The binder covers a patch of loops and helical residues around the Trp-Cys-Pro-Pro-Cys motif of a thioredoxin from Frankiaceae. This surface offers an aromatic ring, prolines, a methionine and stretches of exposed backbone, with charged residues to one side.

Target sequence: MRHADDETFAQIVLGSPVPVLVDFHADWCPPCRLMRPILGQIAAELAGRLRVVEVDVDASPKTALAYGVLAMPTMVVVRDGTRMATMVGARSRRRLLEDLAAYL

Starting nanobody: QVQLQESGGGLVQAGGSLRLSCAASGYTYGINYMGWYRQAPGKEREFVAAIASSGKINYADSVKGRFTISRDNAKNTVYLQMNSLKPEDTAVYYCAAALLFSNGVRLYWGQGTQVTVSS

Computed backbone of the complex, before any changes:
């Protein structure tokens, strides 16, 4: 699972050859912690088909503002540089995979 | 709905001190985290200090040892004691609060208070 910030977001996310699941999170967000093992598992399972990237909103305020992040976790599907979907709030692995299916 | 009101900003000489306050009103029972961010002209907003409902405190490296965050739970108010102020501390200081809901947190921001440190 990759990490991106205001300096690297364009290269890692916008320049990705596959769809990207971006997880906007913060250390002070307990539900965000629940998503980390799930996102790690999905990143491993879908390697080559989906890139999973985490963005800390405190470390990357410019990117967080650009995506209008007002709640966390916020997970965004980006494909070919375009926001395809936005999911707010922690959810199960099964539910997240269902939400992602259309973009794989 | 939460509203955040900052106060305590102003003009101070380098080496001086200021104390900022942020009072939360409205639906405050769900507040999980309160903190301070700042934005200097032409720069991005940056994290300053925060206190979680657990009591955990975090500081930006640039303010450690000079700034102290504290909270008055009875008043739903967070304070930022700023000592040994430097001109580079000049910024608009914003209070932020995160409200916990079942599967996430939602952020609320204050209007900001100006801090100006002259040399």
């Amino acid at each position: 699972m990759r990490h991106a910030d205001d300096e690297t977001f364009a290269q890692i996310v916008l320049g990705s050859p596959v769809p990207v699941l971006v997880d906007f999170h913060a250390d002070w967000c307990p539900p965000c912690r629940l998503m980390r093992p799930i996102l790690g598992q999905i990143a491993a399972e879908l390697a080559g088909r989906l890139r999973v990237v985490e963005v800390d909103v405190d470390a990357s305020p410019k990117t967080a503002l650009a995506y209008g992040v007002l709640a966390m976790p916020t997970m965004v599907v980006v494909r070919d540089g375009t926001r395809m979907a936005t999911m707010v709030g922690a959810r199960s692995r099964r539910r997240l995979l269902e939400d992602l299916a259309a973009y794989l | 709905q939460v509203q955040l009101q900052e106060s305590g900003g102003g003009l101070v000489q380098a080496g001086g001190s200021l104390r900022l306050s942020c009072a939360a009103s409205g639906y405050t029972y769900g507040i999980n985290y309160m903190g301070w961010y700042r934005q200097a002209p032409g720069k991005e907003r940056e994290f300053v200090a925060a206190i979680a409902s657990s009591g955990k405190i975090n500081y930006a490296d640039s303010v450690k040892g000079r700034f102290t965050i504290s909270r008055d739970n009875a008043k739903n108010t967070v304070y930022l004691q700023m000592n040994s102020l430097k001109p580079e501390d000049t910024a608009v200081y914003y209070c932020a609060a995160a409200l916990l809901f079942s599967n996430g947190v939602r952020l609320y921001w204050g209007q900001g208070t100006q801090v100006t440190v002259s040399s």

Residues are numbered sequentially along each chain, not by an antibody scheme. All structures here are models, and the effects on binding are predicted from them rather than measured.

At the start, the binder's CDR3 forms backbone hydrogen bonds with target Leu70, Met72 and Ala90. Its CDR1 and CDR3 both meet target Trp28, while its framework reaches target Asp58 and Lys62. Each round mutates the best design so far, called the incumbent, and mutations are carried forward only if the variant improves on it.

## Round 1: Y33R+A98L

Binder Tyr33 in CDR1 and Ala98 in CDR3 both rest against target Trp28, and the tyrosine also hydrogen-bonds to it. The pair of mutations is computed to be strongly unfavorable. No reliable pose emerges; a lost aromatic contact or crowding by leucine could be responsible.

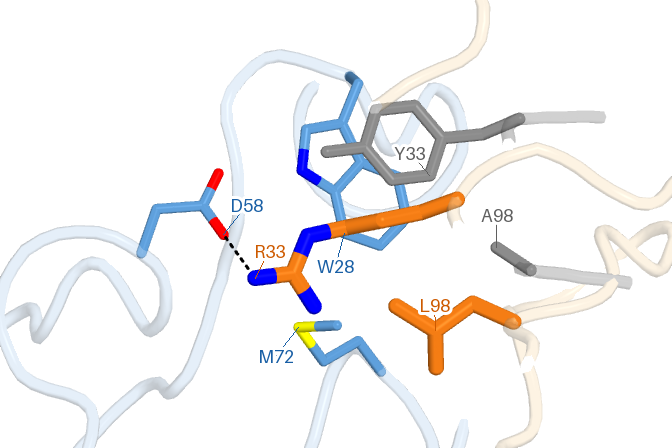
Y33R+A98L near target Trp28, Asp58 and Met72, with old side chains gray, new ones orange and target residues blue. Here and below, any dashes link polar atoms that lie close in one sampled model; the text goes by what most predictions agree on, which may be fewer bonds.

## Round 2: G104Y+V105Y

In CDR3, Gly104 only grazes target Pro31, Met72 and Pro73, whereas Val105 nestles against target Trp28, Cys29 and Met72. Two tyrosines here are expected to reduce affinity sharply. The variant cannot be placed with confidence, perhaps because one or both rings are too bulky.

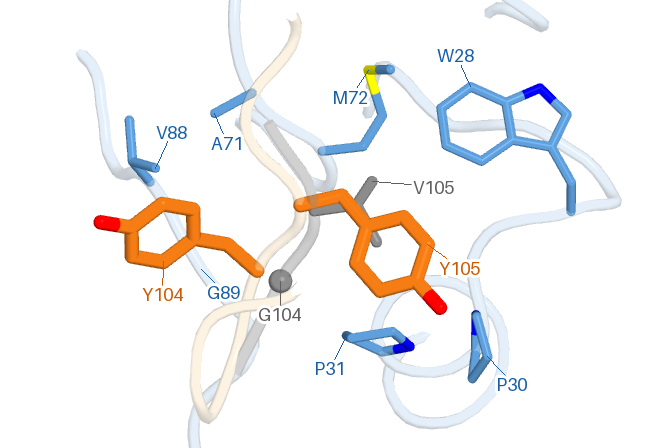
G104Y+V105Y amid target Trp28, Pro31, Met72 and their neighbors.

## Round 3: L107K

Leu107 of CDR3 lies against target Trp28 and Met72 and shares a backbone hydrogen bond with target Leu70. Lysine is computed to be highly unfavorable. Its contacts are uncertain, but a charge would probably be costly to bury between these nonpolar side chains.

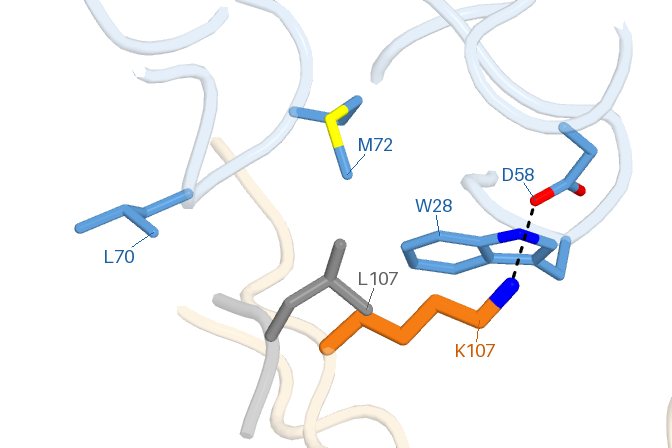
L107K with target Trp28, Asp58, Leu70 and Met72.

## Round 4: A98V+V105T

Binder Ala98 and Val105 both touch target Trp28, with the valine also reaching Cys29 and Met72. Together, the mutations are expected to reduce affinity greatly, and they leave the pose unresolved. Either the added bulk at 98 or a hydroxyl in the nonpolar site at 105 may be the cause.

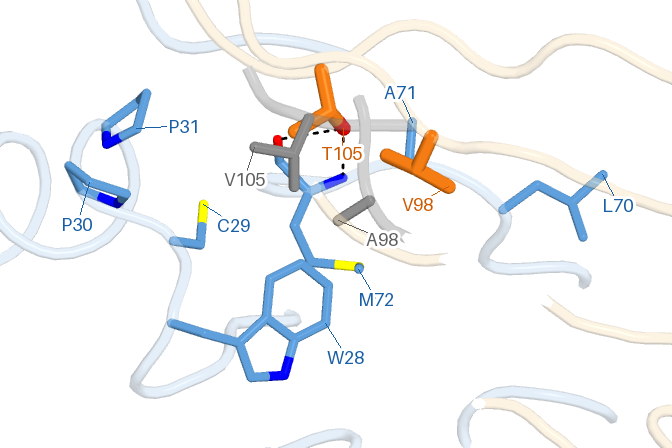
A98V+V105T near target Trp28, Cys29 and Met72.

## Round 5: V105M

Binder Val105 now changes alone, at its contact with target Trp28, Cys29 and Met72. Methionine is computed to be unfavorable. No dependable pose results, but the outcome suggests that nonpolar character is not enough and that valine's compact shape matters.

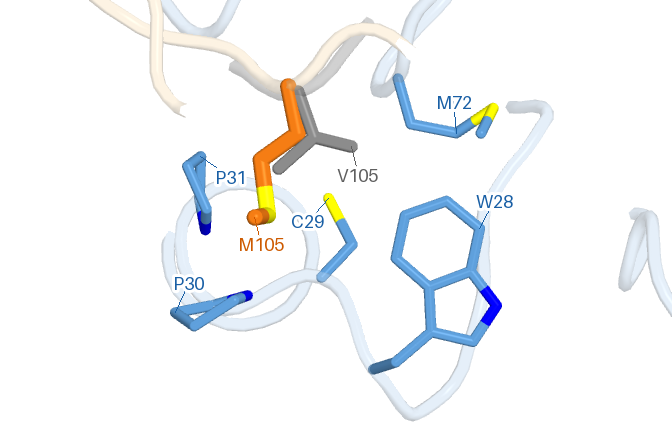
V105M beside target Trp28, Cys29, Pro30, Pro31 and Met72.

## Round 6: V105F

An aromatic ring replaces the same binder valine next to target Trp28, Cys29 and Met72. This is expected to reduce affinity substantially. The binder finds no convincing position, plausibly because a rigid ring cannot fit where its backbone approaches the target so closely.

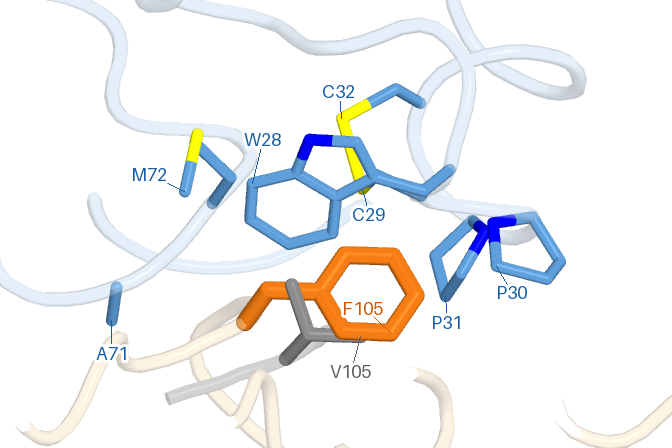
V105F laid onto the incumbent's pose, near target Trp28, Cys29, Cys32 and Met72.

## Round 7: R106L

Arg106 of CDR3 makes only glancing contact with target Leu70 and Ala71. The change to leucine is computed to be unfavorable. The pose becomes uncertain, and arginine's sparse contacts do not explain the loss.

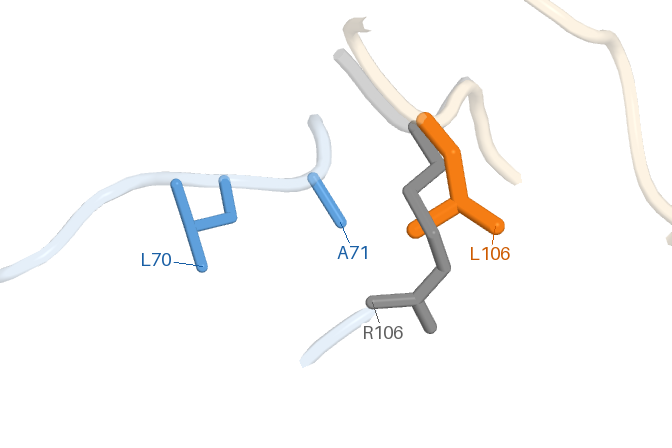
R106L with target Leu70 and Ala71.

## Round 8: Y33W+L107D

Binder Tyr33 and Leu107 both lean on target Trp28, and the leucine also meets target Met72. This combination is expected to reduce affinity by a wide margin. No trustworthy complex is obtained. Aspartate may suffer from its charge, as proposed for lysine, but the larger ring at 33 could also contribute.

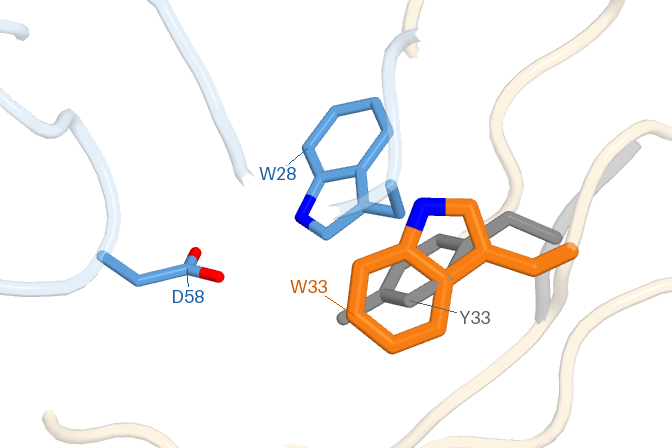
Y33W laid onto the incumbent's pose, with target Trp28 and Asp58.

## Round 9: Y33L+N103V

Binder Tyr33 contacts target Trp28, while Asn103 in CDR3 lies on target Gly89 and Ala90 and hydrogen-bonds to the latter's backbone. The double mutation is computed to be very unfavorable. Its geometry is undetermined, although both replacements remove side-chain hydrogen-bonding groups, which may matter.

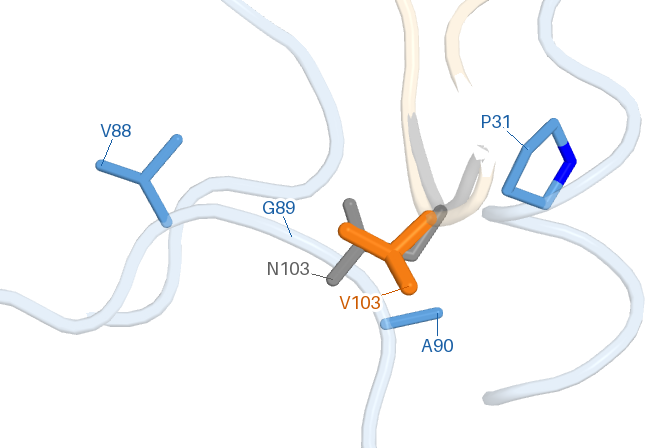
N103V near target Pro31, Val88, Gly89 and Ala90.

## Round 10: N103I+R106K

Binder Asn103, on target Gly89 and Ala90, changes together with Arg106, which skims target Leu70 and Ala71. The expected result is a steep reduction in affinity, again without a settled pose. A branched nonpolar residue may suit the exposed target backbone poorly, but neither round isolates position 103.

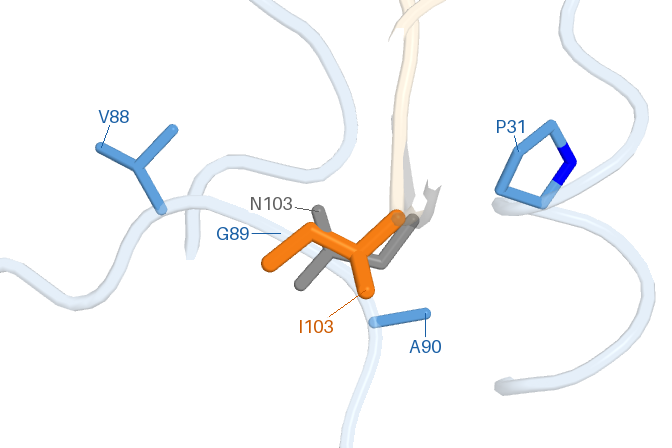
N103I near target Pro31, Val88, Gly89 and Ala90.

## Round 11: A52L

Ala52 in CDR2 has no steady contact with the target. Leucine is expected to enhance affinity, and this variant becomes the incumbent. Leu52 reaches target Trp28, while binder Tyr33 loses its hydrogen bond to that residue but still rests against it. Fuller nonpolar coverage of the indole ring appears to outweigh the lost bond.

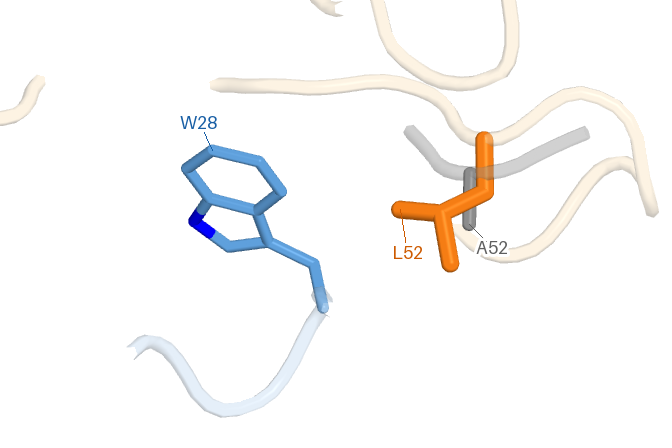
A52L beside target Trp28.

## Round 12: Y33W

With Leu52 in place, binder Tyr33 presses against target Trp28. Tryptophan at this position is computed to be markedly unfavorable. No clear pose survives, which suggests that the site depends on tyrosine's size or shape and will not accept just any aromatic ring.

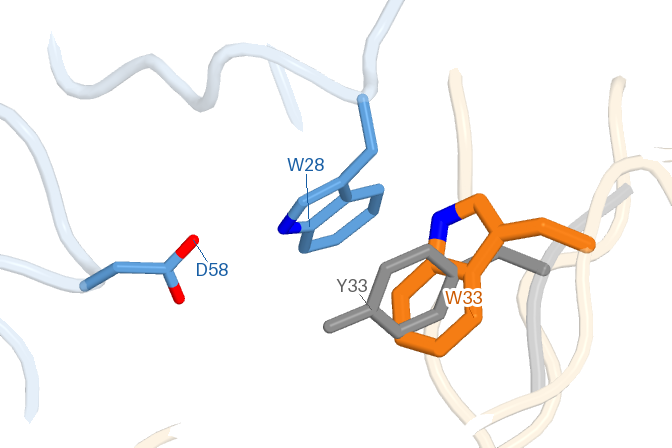
Y33W with target Trp28 and Asp58.

## Round 13: V105A

In the incumbent, Val105 sits against target Cys29 and Met72 and pairs with the Met72 backbone. Trimming it to alanine is expected to reduce affinity. Ala105 keeps the hydrogen bond and touches target Trp28 and Cys29, but neither it nor binder Leu107 now packs against Met72.

Binder Arg106 gains contact with target Ala71, but Leu100 loses target Pro31 and Asn103 loses one hydrogen bond to target Ala90. An underfilled site seems to loosen much of CDR3.

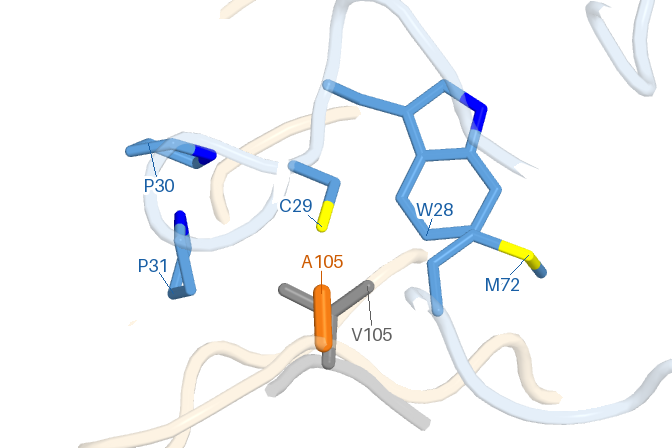
V105A among target Trp28, Cys29, Pro30, Pro31 and Met72.

## Round 14: G104Y+L107V

Binder Gly104 brushes target Pro31, Met72 and Pro73, and Leu107 lies against target Trp28 and Met72. The pair is computed to be strongly favorable, and both mutations join A52L in the incumbent.

Tyr104 makes only light contacts, now extending to target Ala71 and Gly89. Val107 keeps the backbone bond to target Leu70 but gives up leucine's packing, and binder Leu100 gains target Pro30. These contacts do not readily explain so large a gain. The loop may sit better as a whole, and neither mutation can be credited alone.

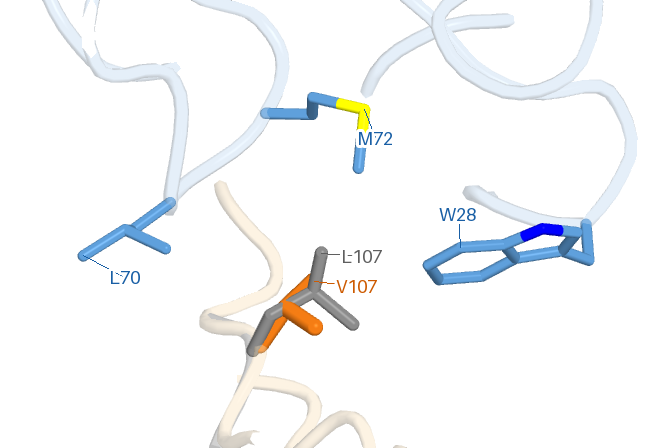
L107V with target Trp28, Leu70 and Met72.

## Round 15: F101L

Phe101 of CDR3 just reaches target Pro31. Leucine is computed to be essentially neutral, so the incumbent keeps phenylalanine. Leu101 makes no lasting contact, although binder Tyr104 settles against target Ala71. Position 101 probably lies at the margin of the interface.

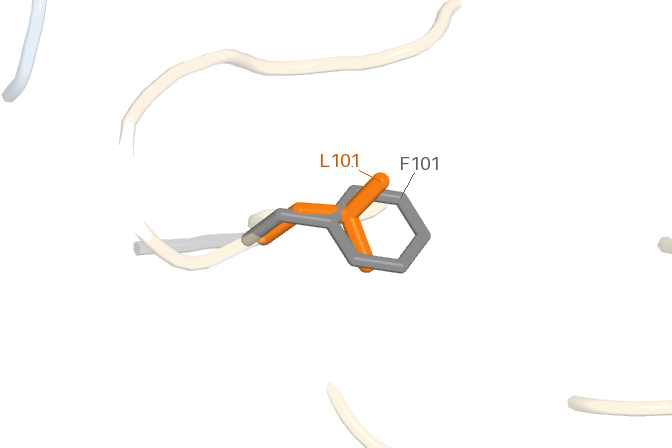
F101L, with no target residue close enough to be drawn.

## Round 16: N32Y

In the incumbent, Asn32 of CDR1 only lightly touches target Trp28 and Pro30. The mutation is expected to enhance affinity and is carried forward. Tyr32 packs against both residues, while binder Asn103 loses its packing on target Gly89. Aromatic rings pair well with tryptophan and proline, which likely accounts for the gain.

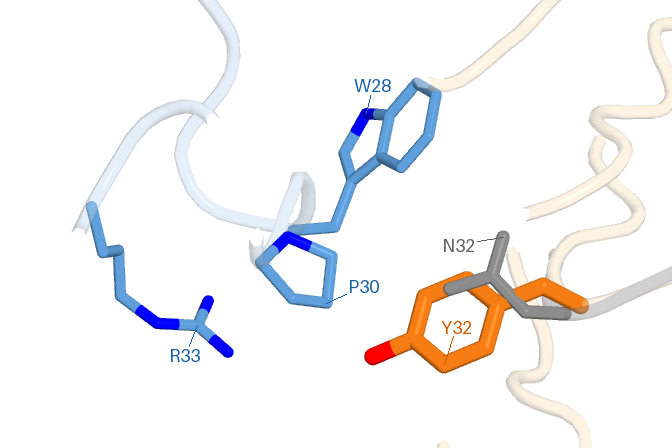
N32Y near target Trp28, Pro30 and Arg33.

## Round 17: L100G

Leu100 of CDR3 covers target Pro30 and Pro31. Removing its side chain is computed to be severely unfavorable. Gly100 has no stable contact, and binder Val105 loses its packing on target Trp28. Binder Tyr32 gains a hydrogen bond to the Trp28 backbone and Tyr104 meets target Val88, but these apparently cannot offset uncovered prolines and a more flexible loop.

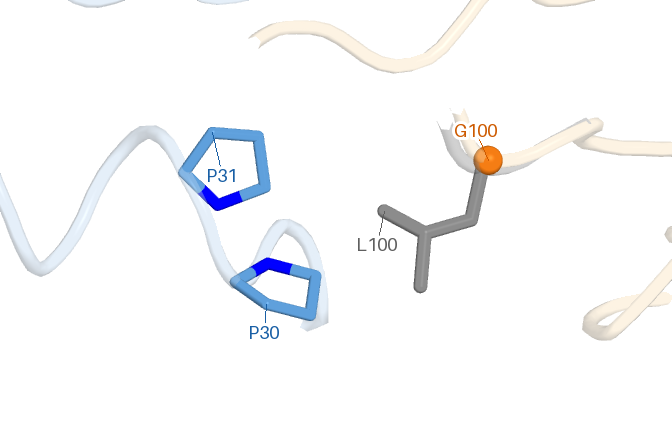
L100G with target Pro30 and Pro31.

## Round 18: V105Y

Binder Val105 fits against target Trp28, Cys29 and Met72. Tyrosine here is expected to reduce affinity drastically, and no credible pose is found. As with phenylalanine, crowding is the likely cause. This mutation may therefore also underlie the loss in round 2.

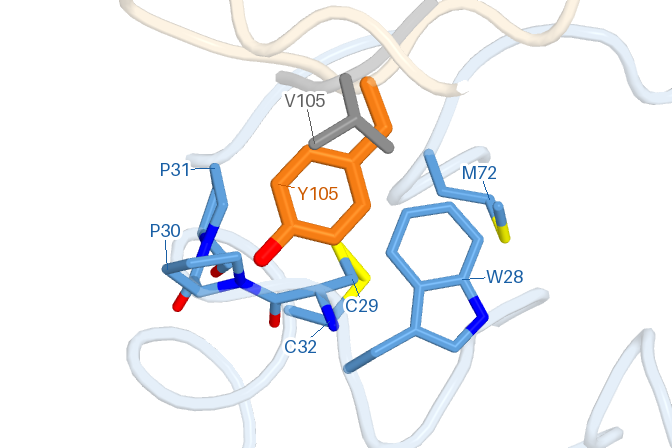
V105Y laid onto the incumbent's pose, near target Trp28, Cys29, Cys32 and Met72.

## Round 19: V105Y+V107L

The same mutation of binder Val105 is paired with a return to leucine at 107, where valine now touches target Trp28 and bonds to the Leu70 backbone. The combination is computed to be strongly unfavorable. The pose remains ill defined, so restoring leucine does not appear to make room for the ring.

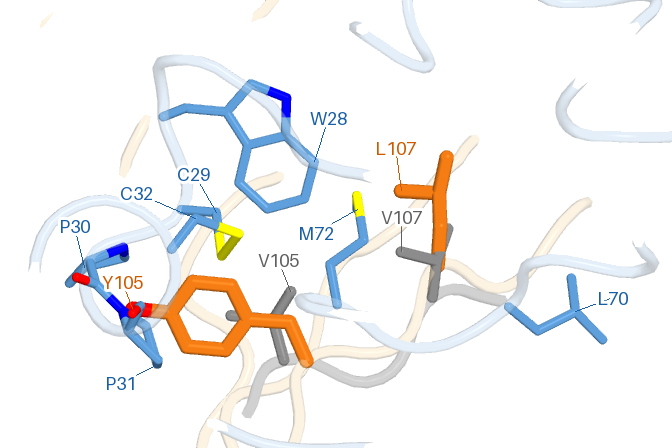
V105Y+V107L laid onto the incumbent's pose, near target Trp28, Cys29, Leu70 and Met72.

## The resulting design

The best design carries N32Y+A52L+G104Y+L107V, which together are expected to enhance affinity greatly over the starting nanobody.

Final sequence: QVQLQESGGGLVQAGGSLRLSCAASGYTYGIYYMGWYRQAPGKEREFVAAILSSGKINYADSVKGRFTISRDNAKNTVYLQMNSLKPEDTAVYYCAAALLFSNYVRVYWGQGTQVTVSS

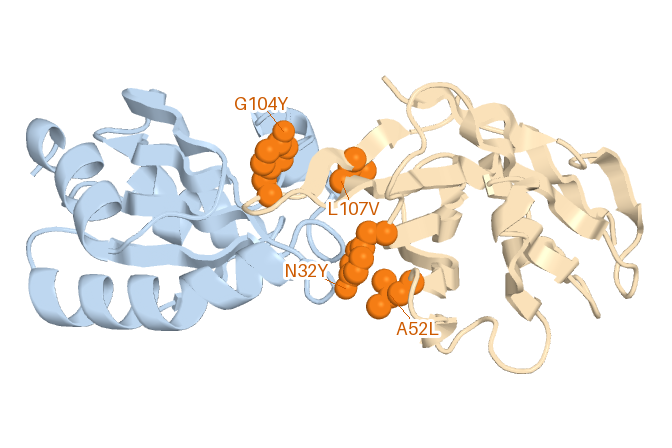
The whole final complex, with the target pale blue, the binder pale orange and the side chains that differ from the start as orange spheres.

## What the target wants

The final interface is confidently modelled and centers on target Trp28, which is met by binder Tyr32, Tyr33, Ala98, Val105 and Val107. Binder residues 103, 105 and 107 form backbone hydrogen bonds with target Ala90, Met72 and Leu70, respectively, and binder Arg106 adds a bond to the Leu70 backbone. In the framework, Tyr37 hydrogen-bonds to target Asp58, while Glu44 and Arg45 rest on target Lys62 and Pro61.

The predictions favor keeping this backbone pairing while covering the target's tryptophan and adjacent prolines with aromatic or nonpolar side chains: tyrosine at binder position 32, and leucine at 52 and 100. At 105 they favor compact valine, since smaller, longer and aromatic replacements all fare worse. Tyr104 and Val107 are favored as a pair, and position 101 tolerates leucine as well as phenylalanine.

The predictions argue against rings at 105, glycine at 100, tryptophan at 33, leucine at 106 and charge at 107. They also support keeping Ala98 small and Asn103 polar, though less firmly, because those binder positions change only alongside other mutations.